# Mutating a minibinder against a Flavobacterium DUF1569 domain-containing protein

Target, a DUF1569 domain-containing protein from Flavobacterium: MKNIFIPSDNEELINRIAKLTPETQPLWGKMTVDQMMKHCIAPIDVATGDLVLKIPFLMSLLGKLMKNKVLNNKFKHNSPTAPQFIFKEKYDFEKVKSELIEKTRNFQNGTEVIKLAFHPFWGKLTSEDWNKLQWNHLDHHLRQFGV

Starting minibinder: GREEHLRRLRRIADRLYDIGLILEENPEDTAAIAVHADIVASFKILVRMLREADYVYGKGGAGWSDEDVDFALTVVELAIEALLRLIERFRRRN

All structures and binding effects described here were computed rather than measured.

## Tyrosine 55 to phenylalanine and glutamate 67 to tryptophan

The first candidate mutated binder Tyr55, in helix 2, and Glu67, in helix 3, neither of which made lasting contact with the target. Predicted binding was essentially unchanged. The new aromatic side chains found no partners either, and the starting design remained the baseline.

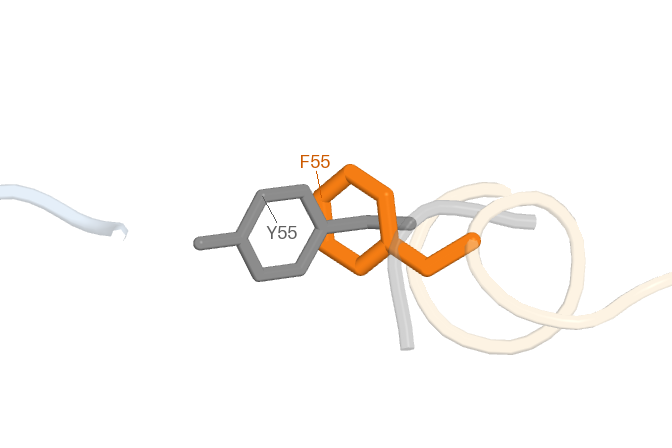
Tyrosine 55 to phenylalanine, with the old side chain in gray, the new one in orange and no target residue near enough to be drawn in blue. Here and below, any dashes link polar atoms that lie close in one sampled model; the text follows the consensus of the predictions, so the two can differ.

## Leucine 46 to glutamine

Binder Leu46, in helix 2, grazed target Met59 and Leu62. Replacing it with glutamine was expected to hurt, and the binder could no longer be placed reliably. A polar amide probably suited these greasy neighbors poorly.

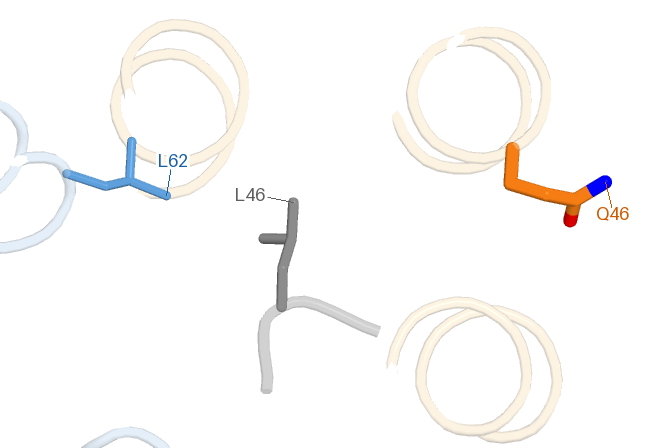
Leucine 46 to glutamine, beside target Leu62.

## Leucine 46 to tyrosine and methionine 49 to phenylalanine

This candidate again changed Leu46, at the edge of target Met59 and Leu62, along with binder Met49, which lay against target Met59, Pro80 and Phe121. It ranked worse, with no dependable binding arrangement. Rigid rings may have fitted less well than aliphatic chains, though either mutation could have been responsible.

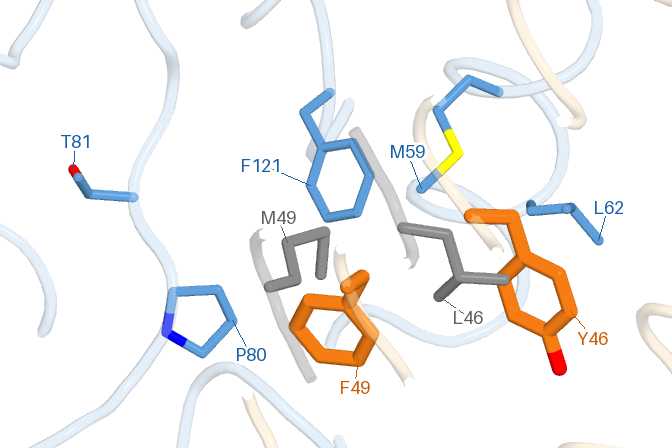
Leucine 46 to tyrosine and methionine 49 to phenylalanine, near target Met59, Leu62, Pro80 and Phe121.

## Aspartate 68 to leucine and alanine 79 to glycine

Both positions lay in binder helix 3. Asp68 touched target Met66 and Lys69, forming a salt bridge with the lysine, while Ala79 rested on target Leu58. The candidate was predicted to bind much more tightly and became the baseline.

Leu68 kept the Met66 contact without the salt bridge, and Gly79 had no persistent partner. The binder also settled into a different position, where its Ile45 and Arg48 reached target Pro83 and its Met49 reached target Thr81. Leucine plausibly suited the nonpolar Met66 better than a carboxylate did, and losing the alanine methyl may have allowed the movement. Neither mutation was tested alone, so the gain belonged to the pair.

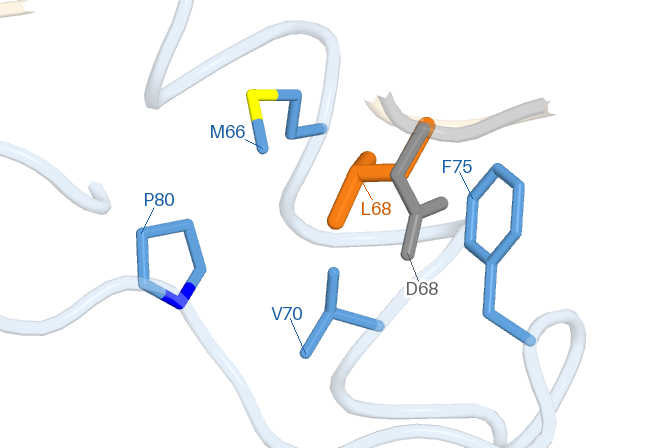
Aspartate 68 to leucine, with target Met66, Val70, Phe75 and Pro80.

## Glutamate 52 to leucine and serine 65 to methionine

Binder Glu52, in helix 2, leaned on target Ile86 and formed a salt bridge with target Lys88. Ser65, in a binder loop, brushed target Phe75 and His77. With both mutated, the modelled interaction became much weaker, and the binder's placement was uncertain. Leucine could not pair with the lysine's charge, which offered one explanation, but the larger methionine might also have crowded the loop.

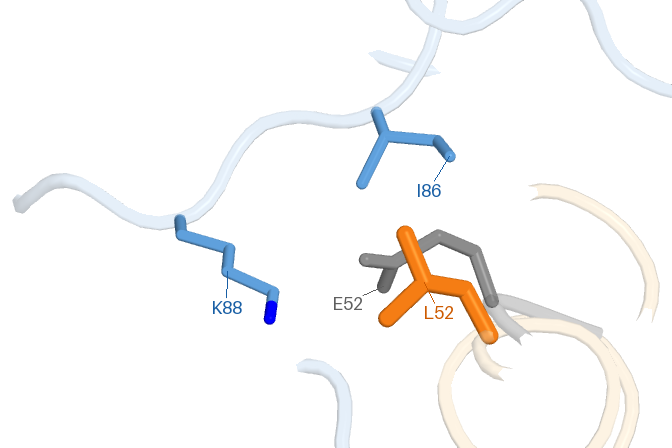
Glutamate 52 to leucine, near target Ile86 and Lys88.

## Alanine 62 to proline

Ala62, in the same binder loop, made only glancing contact with target Asn78. Proline there ranked about level with the baseline and was not kept. It skimmed target Trp28, Asn78 and His140, while binder Leu68 picked up target Val70. The loop apparently accepted a stiffer backbone without profiting from it.

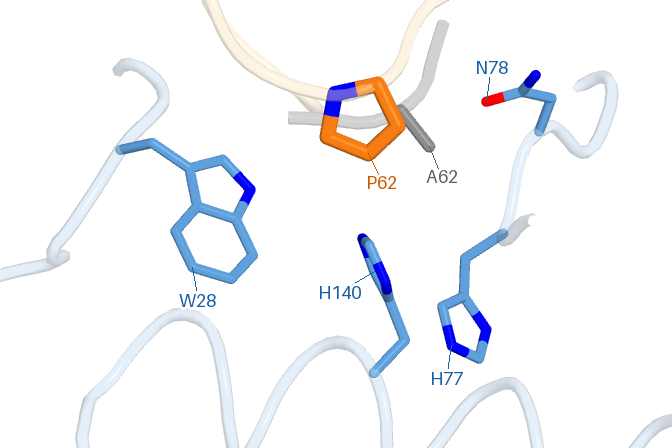
Alanine 62 to proline, among target Trp28, His77, Asn78 and His140.

## Isoleucine 45 to methionine and tyrosine 57 to leucine

Both mutations fell in binder helix 2. Ile45 sat against target Pro56, Met59 and Pro83. Tyr57 contacted target Asn78, His140 and His141, hydrogen-bonded to Thr81, and used its backbone to bond to Trp28. The pair was expected to reduce affinity.

Met45 still found partners in target Ile55, Met59, Ala82 and Pro83, but Leu57 held none. Binder Tyr55, which was engaged in this baseline, also lost its hold on target Lys30, Met31 and Gln35. This suggested that removing the ring and hydroxyl at 57 loosened the end of the helix, although a cost from Met45 could not be excluded.

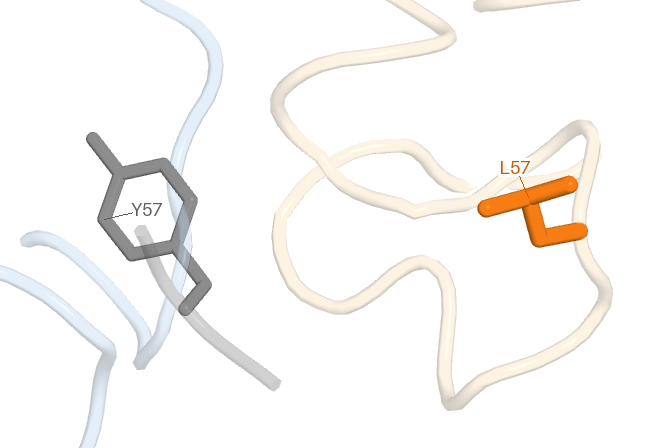
Tyrosine 57 to leucine, with no target residue close enough to be drawn.

## Methionine 49 to asparagine

In the baseline, binder Met49 nestled against target Pro80, Thr81 and Pro83. The asparagine candidate was predicted to bind far more weakly and yielded no trustworthy arrangement. A short, polar side chain probably could not cover the proline rings as methionine had. As a single mutation, it gave direct evidence that this position mattered.

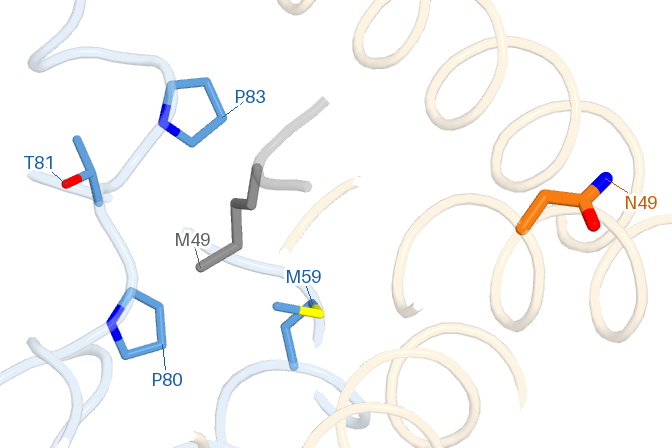
Methionine 49 to asparagine, near target Met59, Pro80, Thr81 and Pro83.

## Valine 76 to isoleucine

Binder Val76, in helix 3, only just reached target Leu58. Lengthening it to isoleucine left expected affinity about the same. Ile76 made fuller contact with Leu58, and binder Glu67 gained a salt bridge to target Lys69. The added contacts did not translate into a better ranking, and valine stayed.

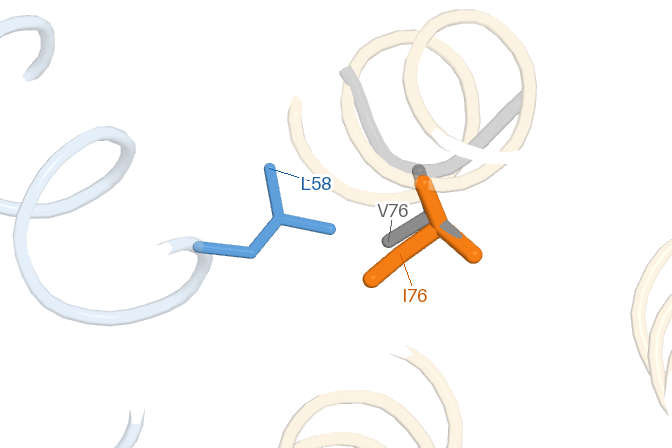
Valine 76 to isoleucine, next to target Leu58.

## Isoleucine 45 to tyrosine

Binder Ile45, which touched target Pro56, Met59 and Pro83, was now mutated on its own. Tyrosine was expected to enhance affinity, and this candidate became the baseline.

Tyr45 retained those partners, added target Ile55 and Gln84, and hydrogen-bonded to Gln84. Its ring likely filled more of the nonpolar space between the target loops while its hydroxyl found a polar partner. That seemed to outweigh losing both the hydrogen bond from binder Ser42 to the target Met59 backbone and the contact between binder Met49 and target Thr81.

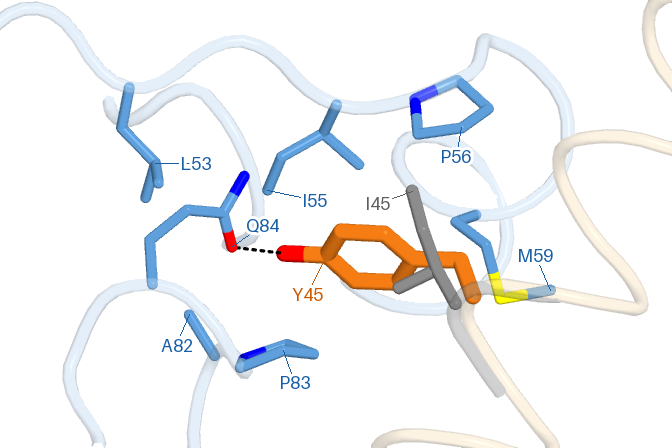
Isoleucine 45 to tyrosine, with target Ile55, Pro56, Met59, Pro83 and Gln84 among the residues drawn.

## Serine 42 to valine and valine 76 to tyrosine

Binder Ser42, in helix 2, lay against target Leu58 and Met59, which Val76 touched lightly from helix 3. The double mutant ranked far worse.

Val42 kept serine's partners, whereas Tyr76 made no lasting contact. Binder Asp38 lost its hydrogen bonds to the backbone of target Phe57 and Leu58, though it gained nonpolar contact with Leu58. Binder Met49 and Phe71 also picked up target Met59 and Lys69, respectively. The bulky tyrosine or valine's branching, which helices tend to disfavor, might have been costly, but the contacts did not settle the cause.

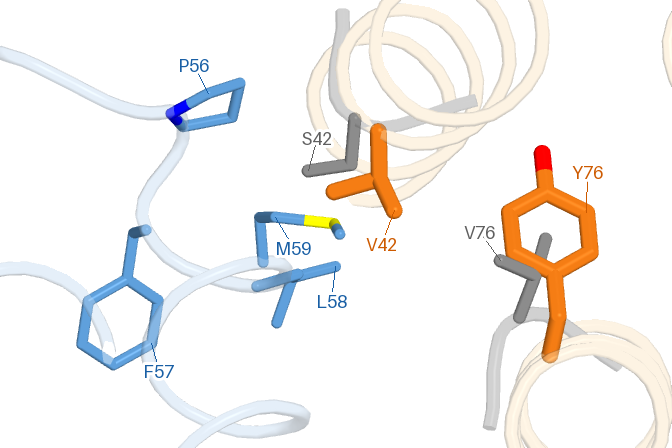
Serine 42 to valine and valine 76 to tyrosine, near target Pro56, Phe57, Leu58 and Met59.

## Tyrosine 57 to phenylalanine and tryptophan 64 to phenylalanine

Binder Tyr57 now touched target His140, hydrogen-bonded to the Ser79 backbone and shared a backbone bond with Gly29. Trp64, in the binder loop, rested on target Pro80. Changing both to phenylalanine weakened the modelled interaction.

Phe57 lay against target Asn78, His140 and His141 without the hydrogen bonds, and Phe64 still met Pro80. The missing hydroxyl was a plausible cause, consistent with the earlier leucine candidate, although the smaller ring at 64 may have contributed.

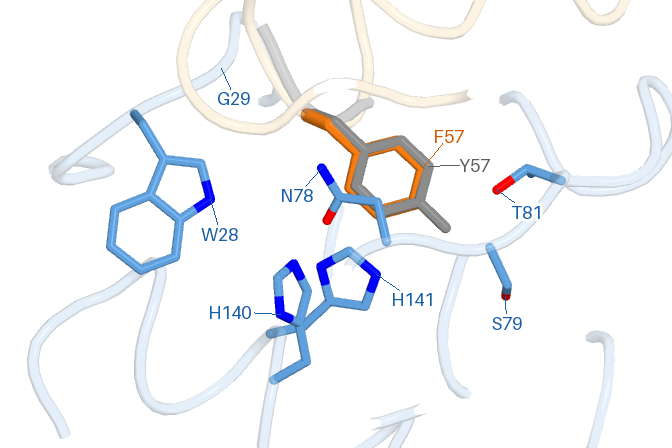
Tyrosine 57 to phenylalanine, with target Gly29, Asn78, Ser79, His140 and His141 among its neighbors.

## Tyrosine 45 to isoleucine and tyrosine 55 to tryptophan

Binder Tyr45 spanned target Ile55, Pro56, Met59, Pro83 and Gln84. Binder Tyr55 touched target Lys30, Met31 and Lys88, made backbone bonds with Lys30 and Met31, and hydrogen-bonded to Gln35. Replacing both was expected to hurt greatly.

Ile45 no longer reached target Ile55 or Gln84, and Trp55 had no stable partner. The binder moved, with its Arg48 and Met49 leaving target Pro83 and its Glu52 leaving target Ile86. Binder Ser42 regained its bond to the target Met59 backbone, and Arg48 met target Ile86. Undoing the earlier gain at 45 probably explained part of the loss. Tryptophan may also have fitted poorly at 55, a position that had no partners when phenylalanine was tolerated there.

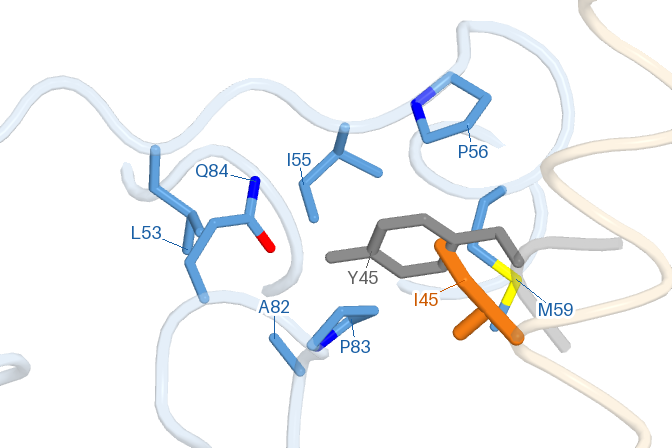
Tyrosine 45 to isoleucine, with nearby target residues including Ile55, Pro56, Met59, Pro83 and Gln84.

## Methionine 49 to glutamate and glycine 61 to tyrosine

Binder Met49 contacted target Pro80, Pro83 and Phe121, while Gly61, in the loop, skirted target Trp28 and Asn78. Predicted binding was much weaker for this candidate, and no reliable placement emerged. A charge in that nonpolar site was likely unfavorable, in keeping with the asparagine result, but a large ring in place of glycine could also have strained the loop.

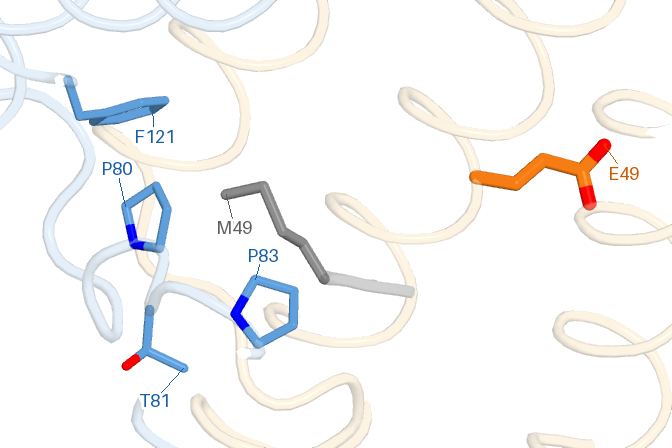
Methionine 49 to glutamate, near target Pro80, Thr81, Pro83 and Phe121.

## Alanine 62 to histidine

Binder Ala62 lay at the fringe of target His77 and Asn78. Histidine was expected neither to help nor to hurt, and it was not adopted. It settled against target His77, but the position again seemed too peripheral to matter much.

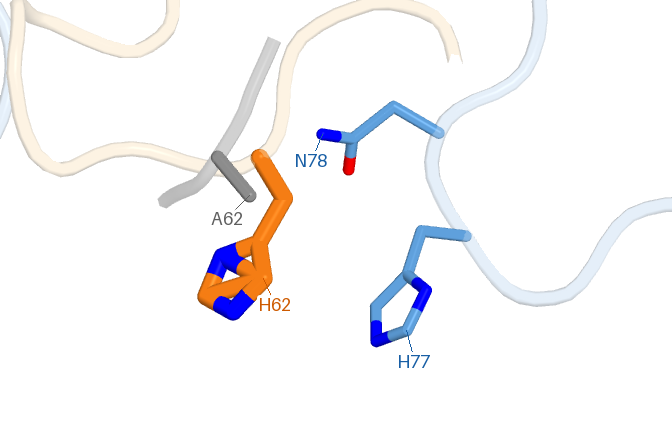
Alanine 62 to histidine, beside target His77 and Asn78.

## Serine 42 to leucine

This candidate mutated only binder Ser42, which contacted target Leu58 and Met59. It ranked about the same as the baseline, so serine stayed.

Leu42 kept both partners, while binder Tyr45 gained target Phe121 and binder Met49 gained target Met59. As in the valine candidate, binder Asp38 traded its hydrogen bonds to the target backbone for nonpolar contact with Leu58. Losing those bonds was therefore unlikely to be the whole reason for that earlier, large drop.

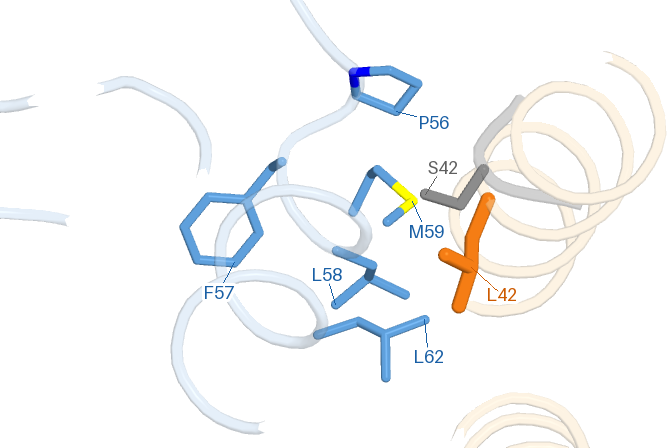
Serine 42 to leucine, with target Pro56, Phe57, Leu58, Met59 and Leu62.

## The resulting design

The best design carried isoleucine 45 to tyrosine, aspartate 68 to leucine and alanine 79 to glycine. It ranked far better than the start, and its interface was predicted with confidence.

Final minibinder: GREEHLRRLRRIADRLYDIGLILEENPEDTAAIAVHADIVASFKYLVRMLREADYVYGKGGAGWSDELVDFALTVVELGIEALLRLIERFRRRN

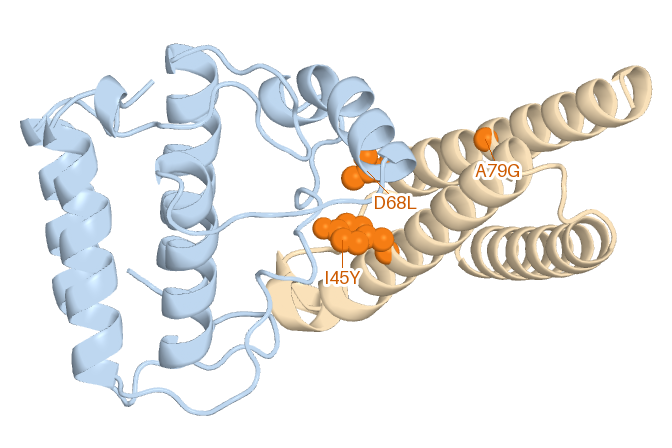
The final complex, with the target in pale blue, the binder in pale orange and the side chains that differ from the start as orange spheres.

## What the predictions favored

The predictions favored a nonpolar core along binder helix 2. Single mutations supported tyrosine at 45, reaching from target Ile55 and Pro56 to Pro83 and Gln84; methionine at 49, against target Pro80, Pro83 and Phe121; and leucine at 46, beside target Met59. In helix 3, leucine at 68 was favored together with glycine at 79. Binder Leu68, Phe71, Ala72 and Val75 covered the hydrophobic stripe of target Leu58, Leu62, Leu65 and Met66.

Polar contacts flanked this core. Paired mutations argued, less directly, for keeping binder Glu52 opposite target Lys88 and the hydrogen-bonding tyrosines at 55 and 57. Binder Asp38, bonded to the target backbone, Asp54, paired with target Lys30, and Val56, against target Met31, His39 and Ile86, also took part but were never mutated.

Position 62 tolerated proline or histidine, 42 tolerated leucine and 76 tolerated isoleucine, all without predicted gain. The changes to avoid were polar side chains at 46 or 49 and, more tentatively, rings at 46, 49, 61 or 76, valine at 42, and loss of the glutamate at 52 or of either engaged tyrosine at the end of helix 2.